The starting design is a nanobody against a DUF3791 domain-containing protein from Clostridium, and it sits on a largely helical face. All structures and binding changes here are computational predictions, unconfirmed by measurement.

Target sequence: MCIEDNIIQLQVIMSSYLITRWRITPKTFIEKDEKYNILRYIRLCYEPFHLTGEEGIAEDIEEFIRERGGDI

Starting nanobody: QVQLQESGGGLVQAGGSLRLSCAASGRTHSIFLMGWFRQAPGKEREFVAAVRRTKNTTYYADSVKGRFTISRDNAKNTVFLQMNSLKPEDTAVYYCAGVVYGDDGNPSSLVIYWGKGTQVTVSS

A model of the two together, with the target as the first chain:
Amino acid sequence: MCIEDNIIQLQVIMSSYLITRWRITPKTFIEKDEKYNILRYIRLCYEPFHLTGEEGIAEDIEEFIRERGGDI
Amino acid sequence: QVQLQESGGGLVQAGGSLRLSCAASGRTHSIFLMGWFRQAPGKEREFVAAVRRTKNTTYYADSVKGRFTISRDNAKNTVFLQMNSLKPEDTAVYYCAGVVYGDDGNPSSLVIYWGKGTQVTVSS
Repeated sequence: MCIEDNIIQLQVIMSSYLITRWRITPKTFIEKDEKYNILRYIRLCYEPFHLTGEEGIAEDIEEFIRERGGDI
Repeated sequence: QVQLQESGGGLVQAGGSLRLSCAASGRTHSIFLMGWFRQAPGKEREFVAAVRRTKNTTYYADSVKGRFTISRDNAKNTVFLQMNSLKPEDTAVYYCAGVVYGDDGNPSSLVIYWGKGTQVTVSS
């Protein structure tokens, strides 16, 4: 499996995880991604992120959004 | 834009210590995650360590856990890599990297900035 496939897999896993964690719909997740570029953030941070669990990545993403003045 | 400048590289004997610094200038408030990668001759660049701007959450490659410590001084927009118990295998050019929004804070401009690198050589 190439590195691009691994990045996409992490993006899919985290999309699913965040939808459940935030108690939102897939549509709402797409809206947040359009606003904050969450999936691109995961891609750019793949190397540190794939070394930790979903909860740690979610906490990082939540802080990333808060640093931009956003709410979960 | 952001500029990253590494310093602190050099020659050290195995078992020794070295401290790298990476100073950020420009739009430093937009840097969310800073860290270090390294590249030895003929090898792919590999991740070493990273730290968040706000909560100081840290990430380490398995190969450096317990020996390297990353830290951040937000007032100076500087990240440090304390390298202890150095091995010849740690010999590489060490690059600072930062994840930032581009010029206008637009999410579509989210990118990684790279420093020019600093050489670390560990002799046996």

Numbering runs sequentially along each chain, not by an antibody scheme. CDR1 lies against the target's Cys45, Phe64, Glu67 and Arg68, CDR2 meets its acidic Asp60, Glu63 and Glu67, and CDR3 reaches Arg40, Tyr41 and Leu44. Framework phenylalanines cover the target around Glu47. In each step, the mutated residues are the binder's, their contacts are the target's, and the comparison is with the running best.

Q: In CDR2, Arg52 forms salt bridges with Asp60 and Glu67; in CDR3, Leu110 packs against Arg40, Tyr41, Leu44 and Phe64. Are tyrosine in place of Arg52 and aspartate in place of Leu110 predicted to be favourable or unfavourable for binding?

A: Very unfavourable. No reliable pose emerges. Losing a positive charge beside acids and adding a negative one among nonpolar groups could both contribute.

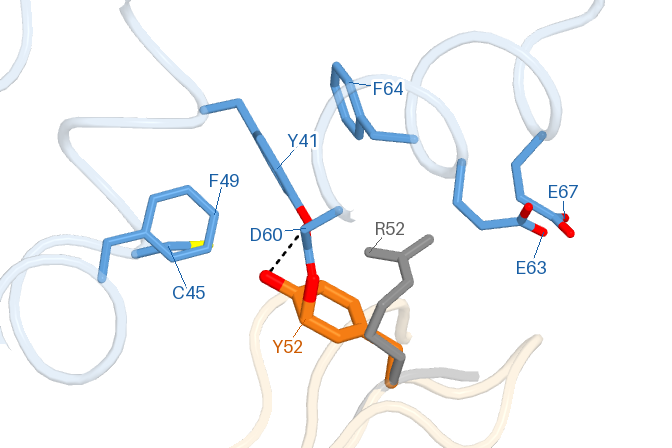
Tyrosine in place of Arg52 near target Asp60, Glu63 and Glu67, with the old side chain gray, the new orange and target residues blue. Here and below, any dashes link polar atoms that lie close in one sampled model; the text counts only contacts that most of the models share.

Q: Lys55 in CDR2 rests against Glu63, and Ile112 in CDR3 against Leu44. Is a variant with glycine in place of Lys55 and methionine in place of Ile112 predicted to bind more strongly?

A: Yes, and it becomes the running best. Gly55 makes no lasting contact, while Met112 still meets Leu44. Flexible methionine may fit better, but the mutations cannot be credited separately.

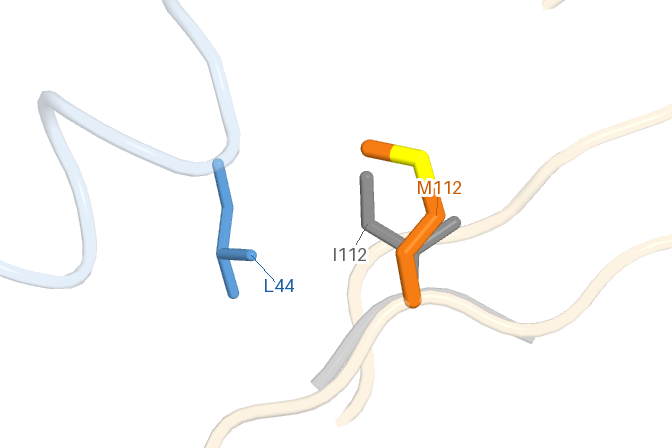
Methionine in place of Ile112 beside target Leu44.

Q: Phe32 in CDR1 lies against Phe64, Glu67 and Arg68. Tyr59 in CDR2 packs against Pro48, Phe49 and Thr52 and hydrogen-bonds to Asp60. Should methionine in place of Phe32 with leucine in place of Tyr59 be avoided?

A: Yes, predicted binding drops sharply, and the pose is uncertain. Removing both rings probably sacrifices broad packing surfaces.

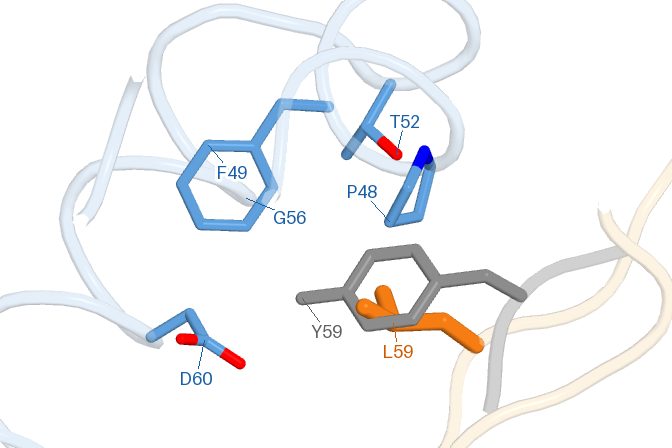
Leucine in place of Tyr59 near target Pro48, Phe49 and Asp60.

Q: Consider glutamate in place of Tyr59, the Asp60 partner, and phenylalanine in place of Tyr101, which touches Arg68 from CDR3. Does this raise, lower or preserve predicted binding?

A: It lowers it greatly. Phe101 still touches Arg68. Glu59 keeps Pro48 and hydrogen-bonds to Thr52 but loses Phe49 and Asp60, whose like charge may repel it.

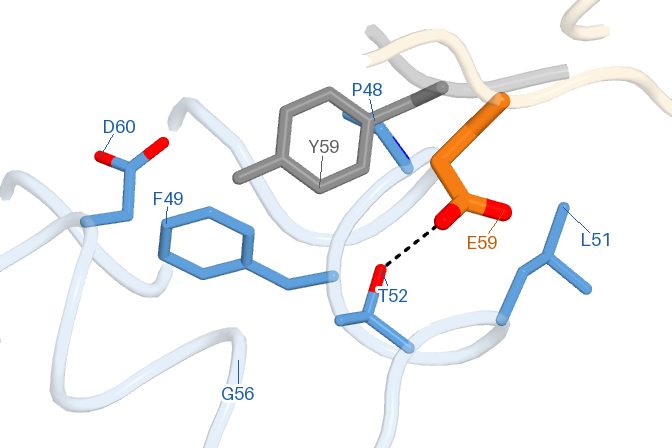
Glutamate in place of Tyr59 near target Pro48, Thr52 and Asp60.

Q: Leu110 now contacts Asn37, Arg40, Tyr41 and Phe64, and Met112 contacts Leu44. How do tyrosine in place of Leu110 and serine in place of Met112 look for predicted binding?

A: Very poor. Tyr110 adds hydrogen bonds to Arg68 and the Tyr36 backbone but leaves Tyr41, and Ser112 only grazes Leu44. Lost nonpolar packing may outweigh the new bonds.

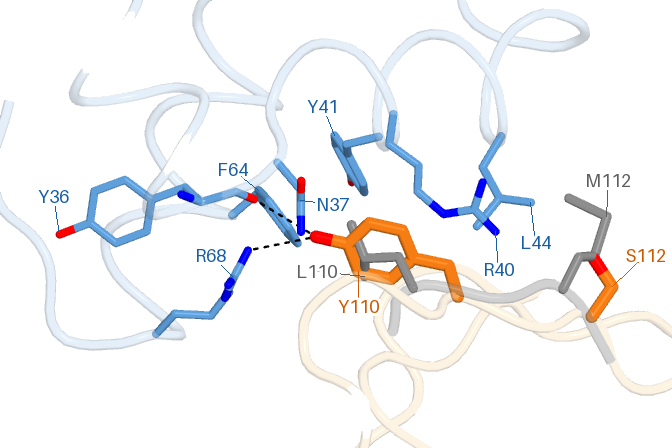
Tyrosine in place of Leu110 and serine in place of Met112 near target Tyr36, Leu44 and Arg68.

Q: Arg53 in CDR2 forms a salt bridge with Glu67, and Leu110 lies against Tyr41 and Phe64. Are isoleucine in place of Arg53 and asparagine in place of Leu110 predicted to strengthen or weaken binding?

A: To weaken it greatly. Ile53 has no stable contact, and Asn110 retains only the backbone hydrogen bond to Arg40. Polar asparagine probably suits the aromatic patch poorly, and the lost salt bridge may also matter.

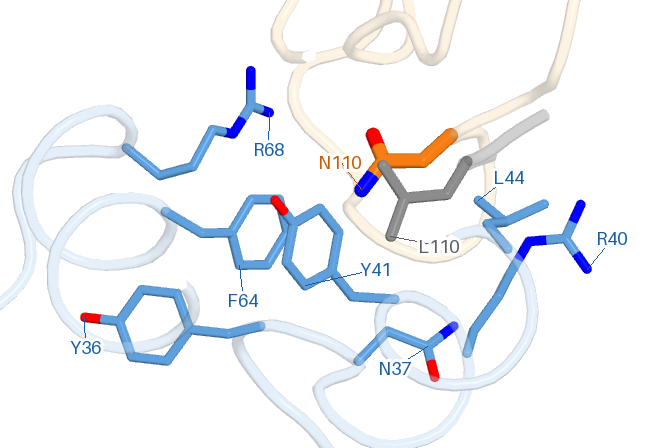
Asparagine in place of Leu110 near target Arg40, Tyr41 and Phe64.

Q: Thr54 in CDR2 hydrogen-bonds to Glu63 and Glu67, and Leu110 occupies the aromatic patch. State whether methionine in place of Thr54 with tryptophan in place of Leu110 is expected to be favourable or unfavourable.

A: Unfavourable. Trp110 keeps leucine's contacts and adds hydrogen bonds to the Tyr36 and Asn37 backbone. Met54 merely rests on Glu67, so its lost hydrogen bonds may be the cost.

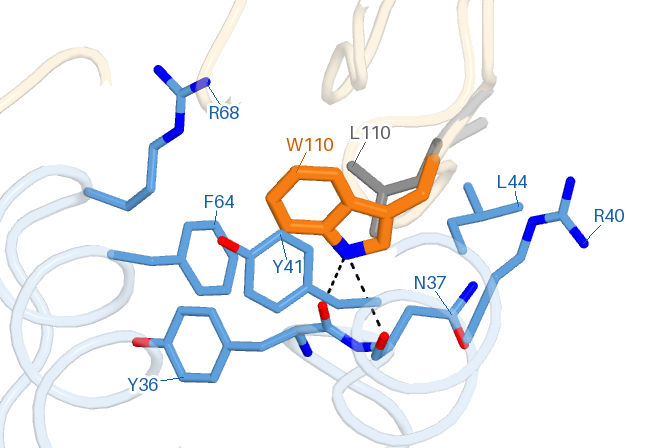
Tryptophan in place of Leu110 near target Tyr36, Asn37 and Tyr41.

Q: Pro107 in CDR3 brushes Lys35, Tyr36, Asn37 and Arg68, while Leu110 packs against Tyr41 and Phe64. Do isoleucine in place of Pro107 and valine in place of Leu110 give a stronger predicted binder?

A: No, a weaker one. Ile107 gains a backbone hydrogen bond to Arg68, and Val110 adds Leu44 to leucine's contacts. These changes do not explain the decline.

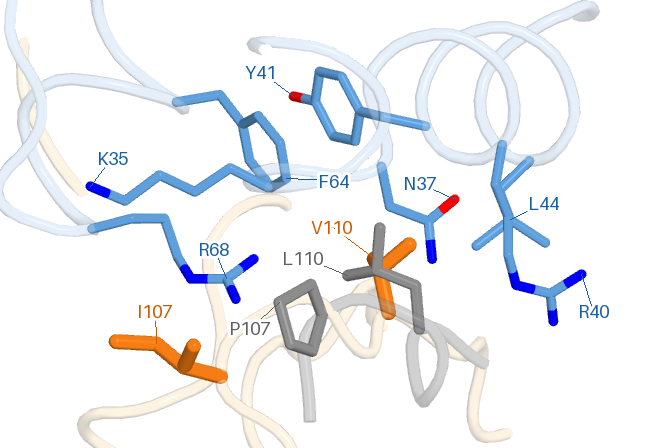
Valine in place of Leu110 and isoleucine in place of Pro107 near target Tyr41, Leu44 and Arg68.

Q: Leu33 in CDR1 touches Cys45, and Thr54 bonds to Glu63 and Glu67. Should tyrosine in place of both Leu33 and Thr54 be avoided?

A: Yes, predicted binding falls steeply. Tyr33 adds Tyr41 packing and an Asp60 hydrogen bond, but Tyr54 scarcely reaches Glu67, and the binder's Val99 loses Tyr41. The rings may be too bulky.

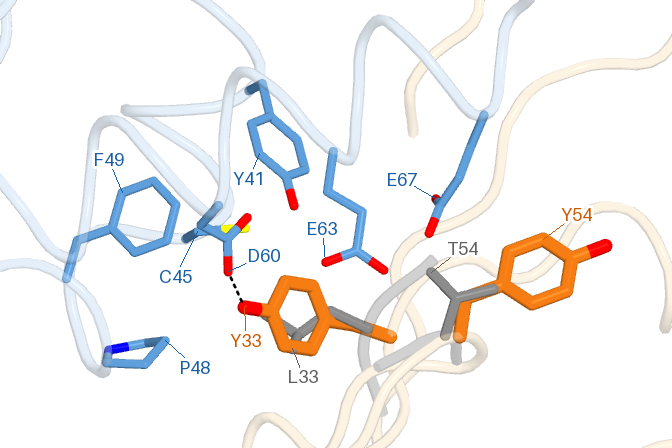
Tyrosine in place of Leu33 and Thr54 near target Tyr41, Asp60 and Glu67.

Q: Phe32 meets Phe64, Glu67 and Arg68, and Ser108 in CDR3 grazes Asn37. Consider tryptophan in place of Phe32 and glycine in place of Ser108. Does predicted binding rise, fall or hold?

A: It falls. Gly108's backbone bonds to Asn37, and Trp32 gains Tyr41 and Glu63 but leaves Arg68. The binder's Arg52 and Thr54 lose hydrogen bonds to Tyr41 and Glu63 respectively, suggesting that the larger ring disturbs its neighbours.

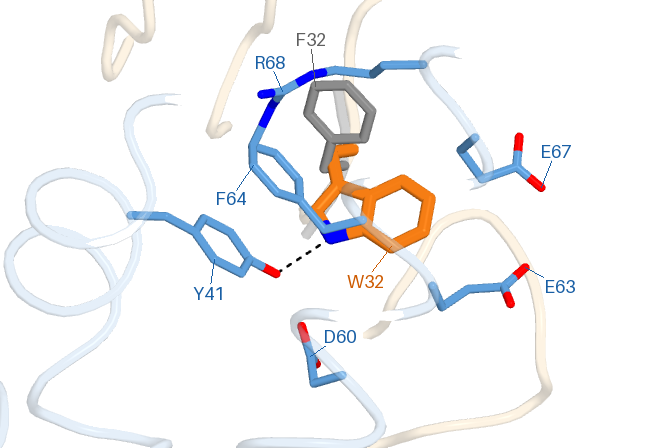
Tryptophan in place of Phe32 near target Tyr41, Glu63 and Phe64.

Q: Phe32 packs against Phe64, Glu67 and Arg68, while Arg52 pairs with Asp60 and hydrogen-bonds to Tyr41. How do tyrosine in place of Phe32 and histidine in place of Arg52 look?

A: Poor; predicted binding deteriorates. Tyr32 bonds to the Phe64 backbone but loses Arg68. Shorter, mostly uncharged His52 touches Asp60 without a salt bridge, a plausible cost.

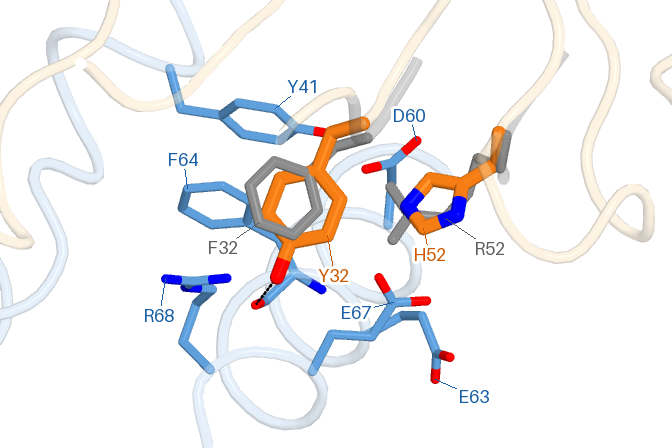
Histidine in place of Arg52 and tyrosine in place of Phe32 near target Asp60 and Phe64.

Q: Thr54 hydrogen-bonds to Glu63 and Glu67, and Tyr101 leans on Arg68. Are arginine in place of Thr54 and leucine in place of Tyr101 predicted to strengthen or weaken binding?

A: To strengthen it, and both mutations join the running best. Arg54 packs against both glutamates, with a salt bridge to Glu63 and a backbone hydrogen bond to Glu67, while Leu101 hardly meets Arg68. Arginine's charge and reach may explain the gain, though its effect is not isolated.

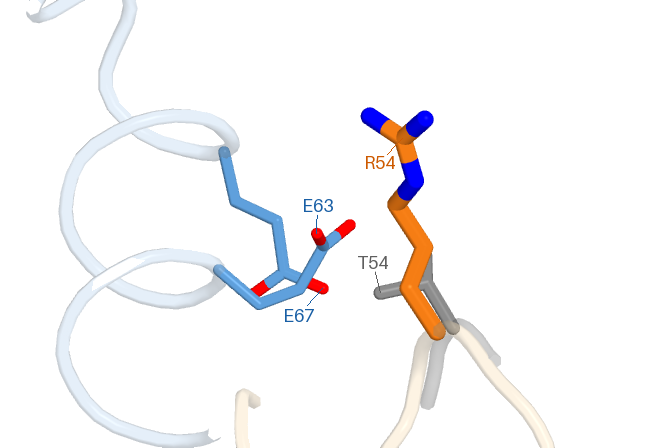
Arginine in place of Thr54 beside target Glu63 and Glu67.

Q: Phe32 still meets Phe64, Glu67 and Arg68, while Pro107 has no persistent contact. Are tyrosine in place of Phe32 and leucine in place of Pro107 favourable or unfavourable for predicted binding?

A: Unfavourable. Tyr32 keeps the same partners, and Leu107 only skims the target, so the contacts offer no clear reason.

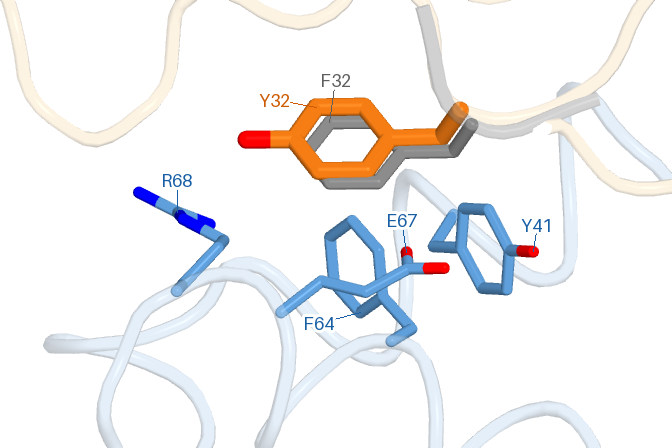
Tyrosine in place of Phe32 near target Phe64, Glu67 and Arg68.

Q: Leu33 touches Cys45, and Pro107 has no regular partner. Is a variant with threonine in place of Leu33 and valine in place of Pro107 a stronger predicted binder?

A: No, about equivalent, so the running best stays. Val107 makes no steady contact, and Thr33 trades Cys45 packing for a hydrogen bond to Tyr41, perhaps an even exchange.

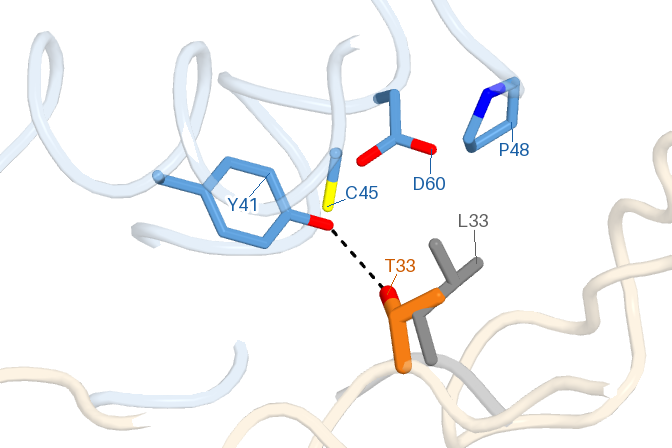
Threonine in place of Leu33 near target Tyr41 and Cys45.

Q: Arg54 engages Glu63 and Glu67, and Met112 packs against Leu44. Should lysine in place of Arg54 with glycine in place of Met112 be avoided?

A: Yes, predicted binding drops markedly. Lys54 touches Glu67 but loses the Glu63 salt bridge, and Gly112 nearly loses Leu44. Charge alone may not replace arginine's forked tip, though the missing methionine could matter as much.

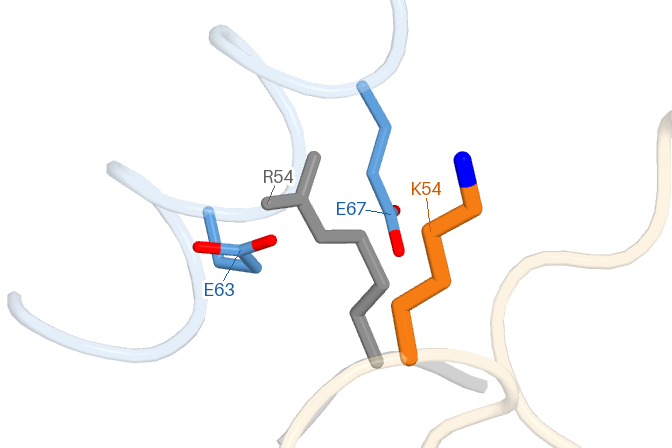
Lysine in place of Arg54 beside target Glu63 and Glu67.

Q: Tyr59 contacts Pro48, Phe49, Thr52 and Asp60; Leu110 contacts Arg40, Tyr41 and Phe64. Consider phenylalanine in place of Tyr59 and isoleucine in place of Leu110. Is predicted binding raised, lowered or preserved?

A: Greatly lowered. Ile110 remains well packed, but Phe59 keeps only Pro48. Tyrosine's hydroxyl may anchor the ring by bonding to Asp60.

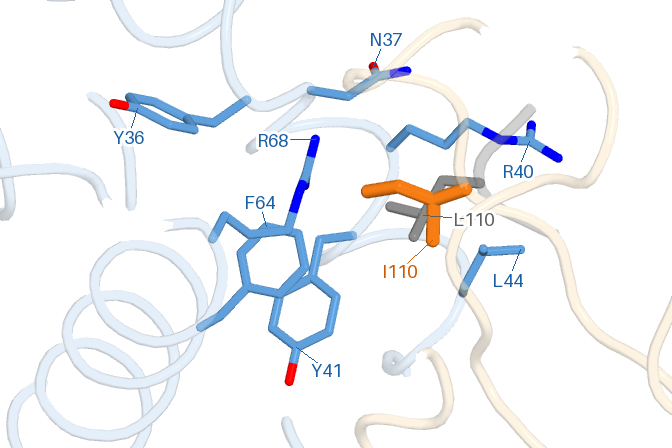
Isoleucine in place of Leu110 near target Tyr41, Leu44 and Phe64.

Q: Leu33 meets Cys45, while Arg52 pairs with Asp60 and touches Glu63. How do isoleucine in place of Leu33 and glycine in place of Arg52 look?

A: Poor, with weaker predicted binding. Ile33 keeps Cys45 and adds Tyr41, but Gly52 barely reaches Asp60. The missing salt bridge is the likelier cause.

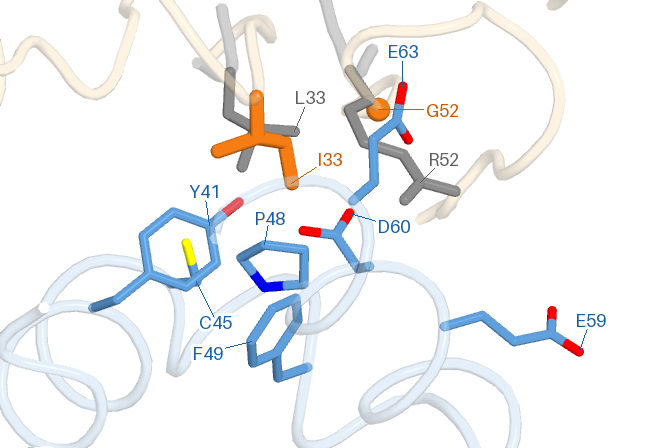
Isoleucine in place of Leu33 and glycine in place of Arg52 near target Tyr41, Cys45 and Asp60.

The best design overall carries Arg54, Gly55, Leu101 and Met112. It is predicted to bind far better than the start, with a confidently modelled interface.

Final nanobody: QVQLQESGGGLVQAGGSLRLSCAASGRTHSIFLMGWFRQAPGKEREFVAAVRRRGNTTYYADSVKGRFTISRDNAKNTVFLQMNSLKPEDTAVYYCAGVVLGDDGNPSSLVMYWGKGTQVTVSS

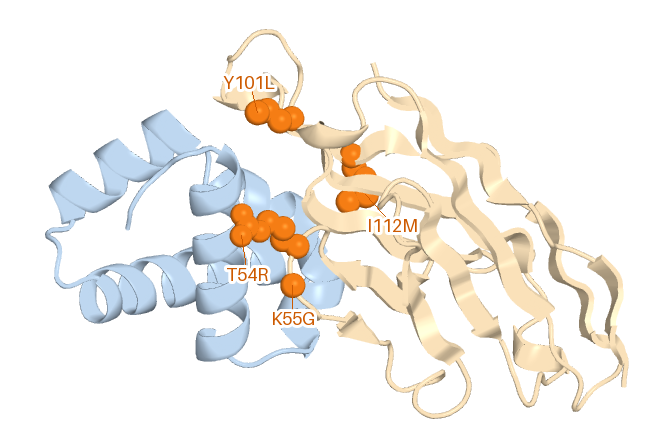
The final complex, with the target pale blue, the binder pale orange and side chains that differ from the start as orange spheres.

Against this target, the predictions favour arginines at binder positions 52 and 54, facing the acidic Asp60, Glu63 and Glu67, and a tyrosine at 59 that covers Pro48 and Phe49 while bonding to Asp60. They favour nonpolar packing from Phe32 on the target's Phe64, Leu110 on its Tyr41 and Phe64, and Met112 on its Leu44. Framework Phe37 and Phe47 also contribute contacts but are untested. Positions 55 and 101 appear to need little contact, and 33 and 107 tolerate some change.

The predictions disfavour replacing Phe32, Arg52, Tyr59 or Leu110, even conservatively, as well as nonpolar or aromatic side chains at 54 and very small ones at 112. Extra hydrogen bonds do not by themselves signal improvement. Because every step pairs two mutations, each single-position preference remains an inference.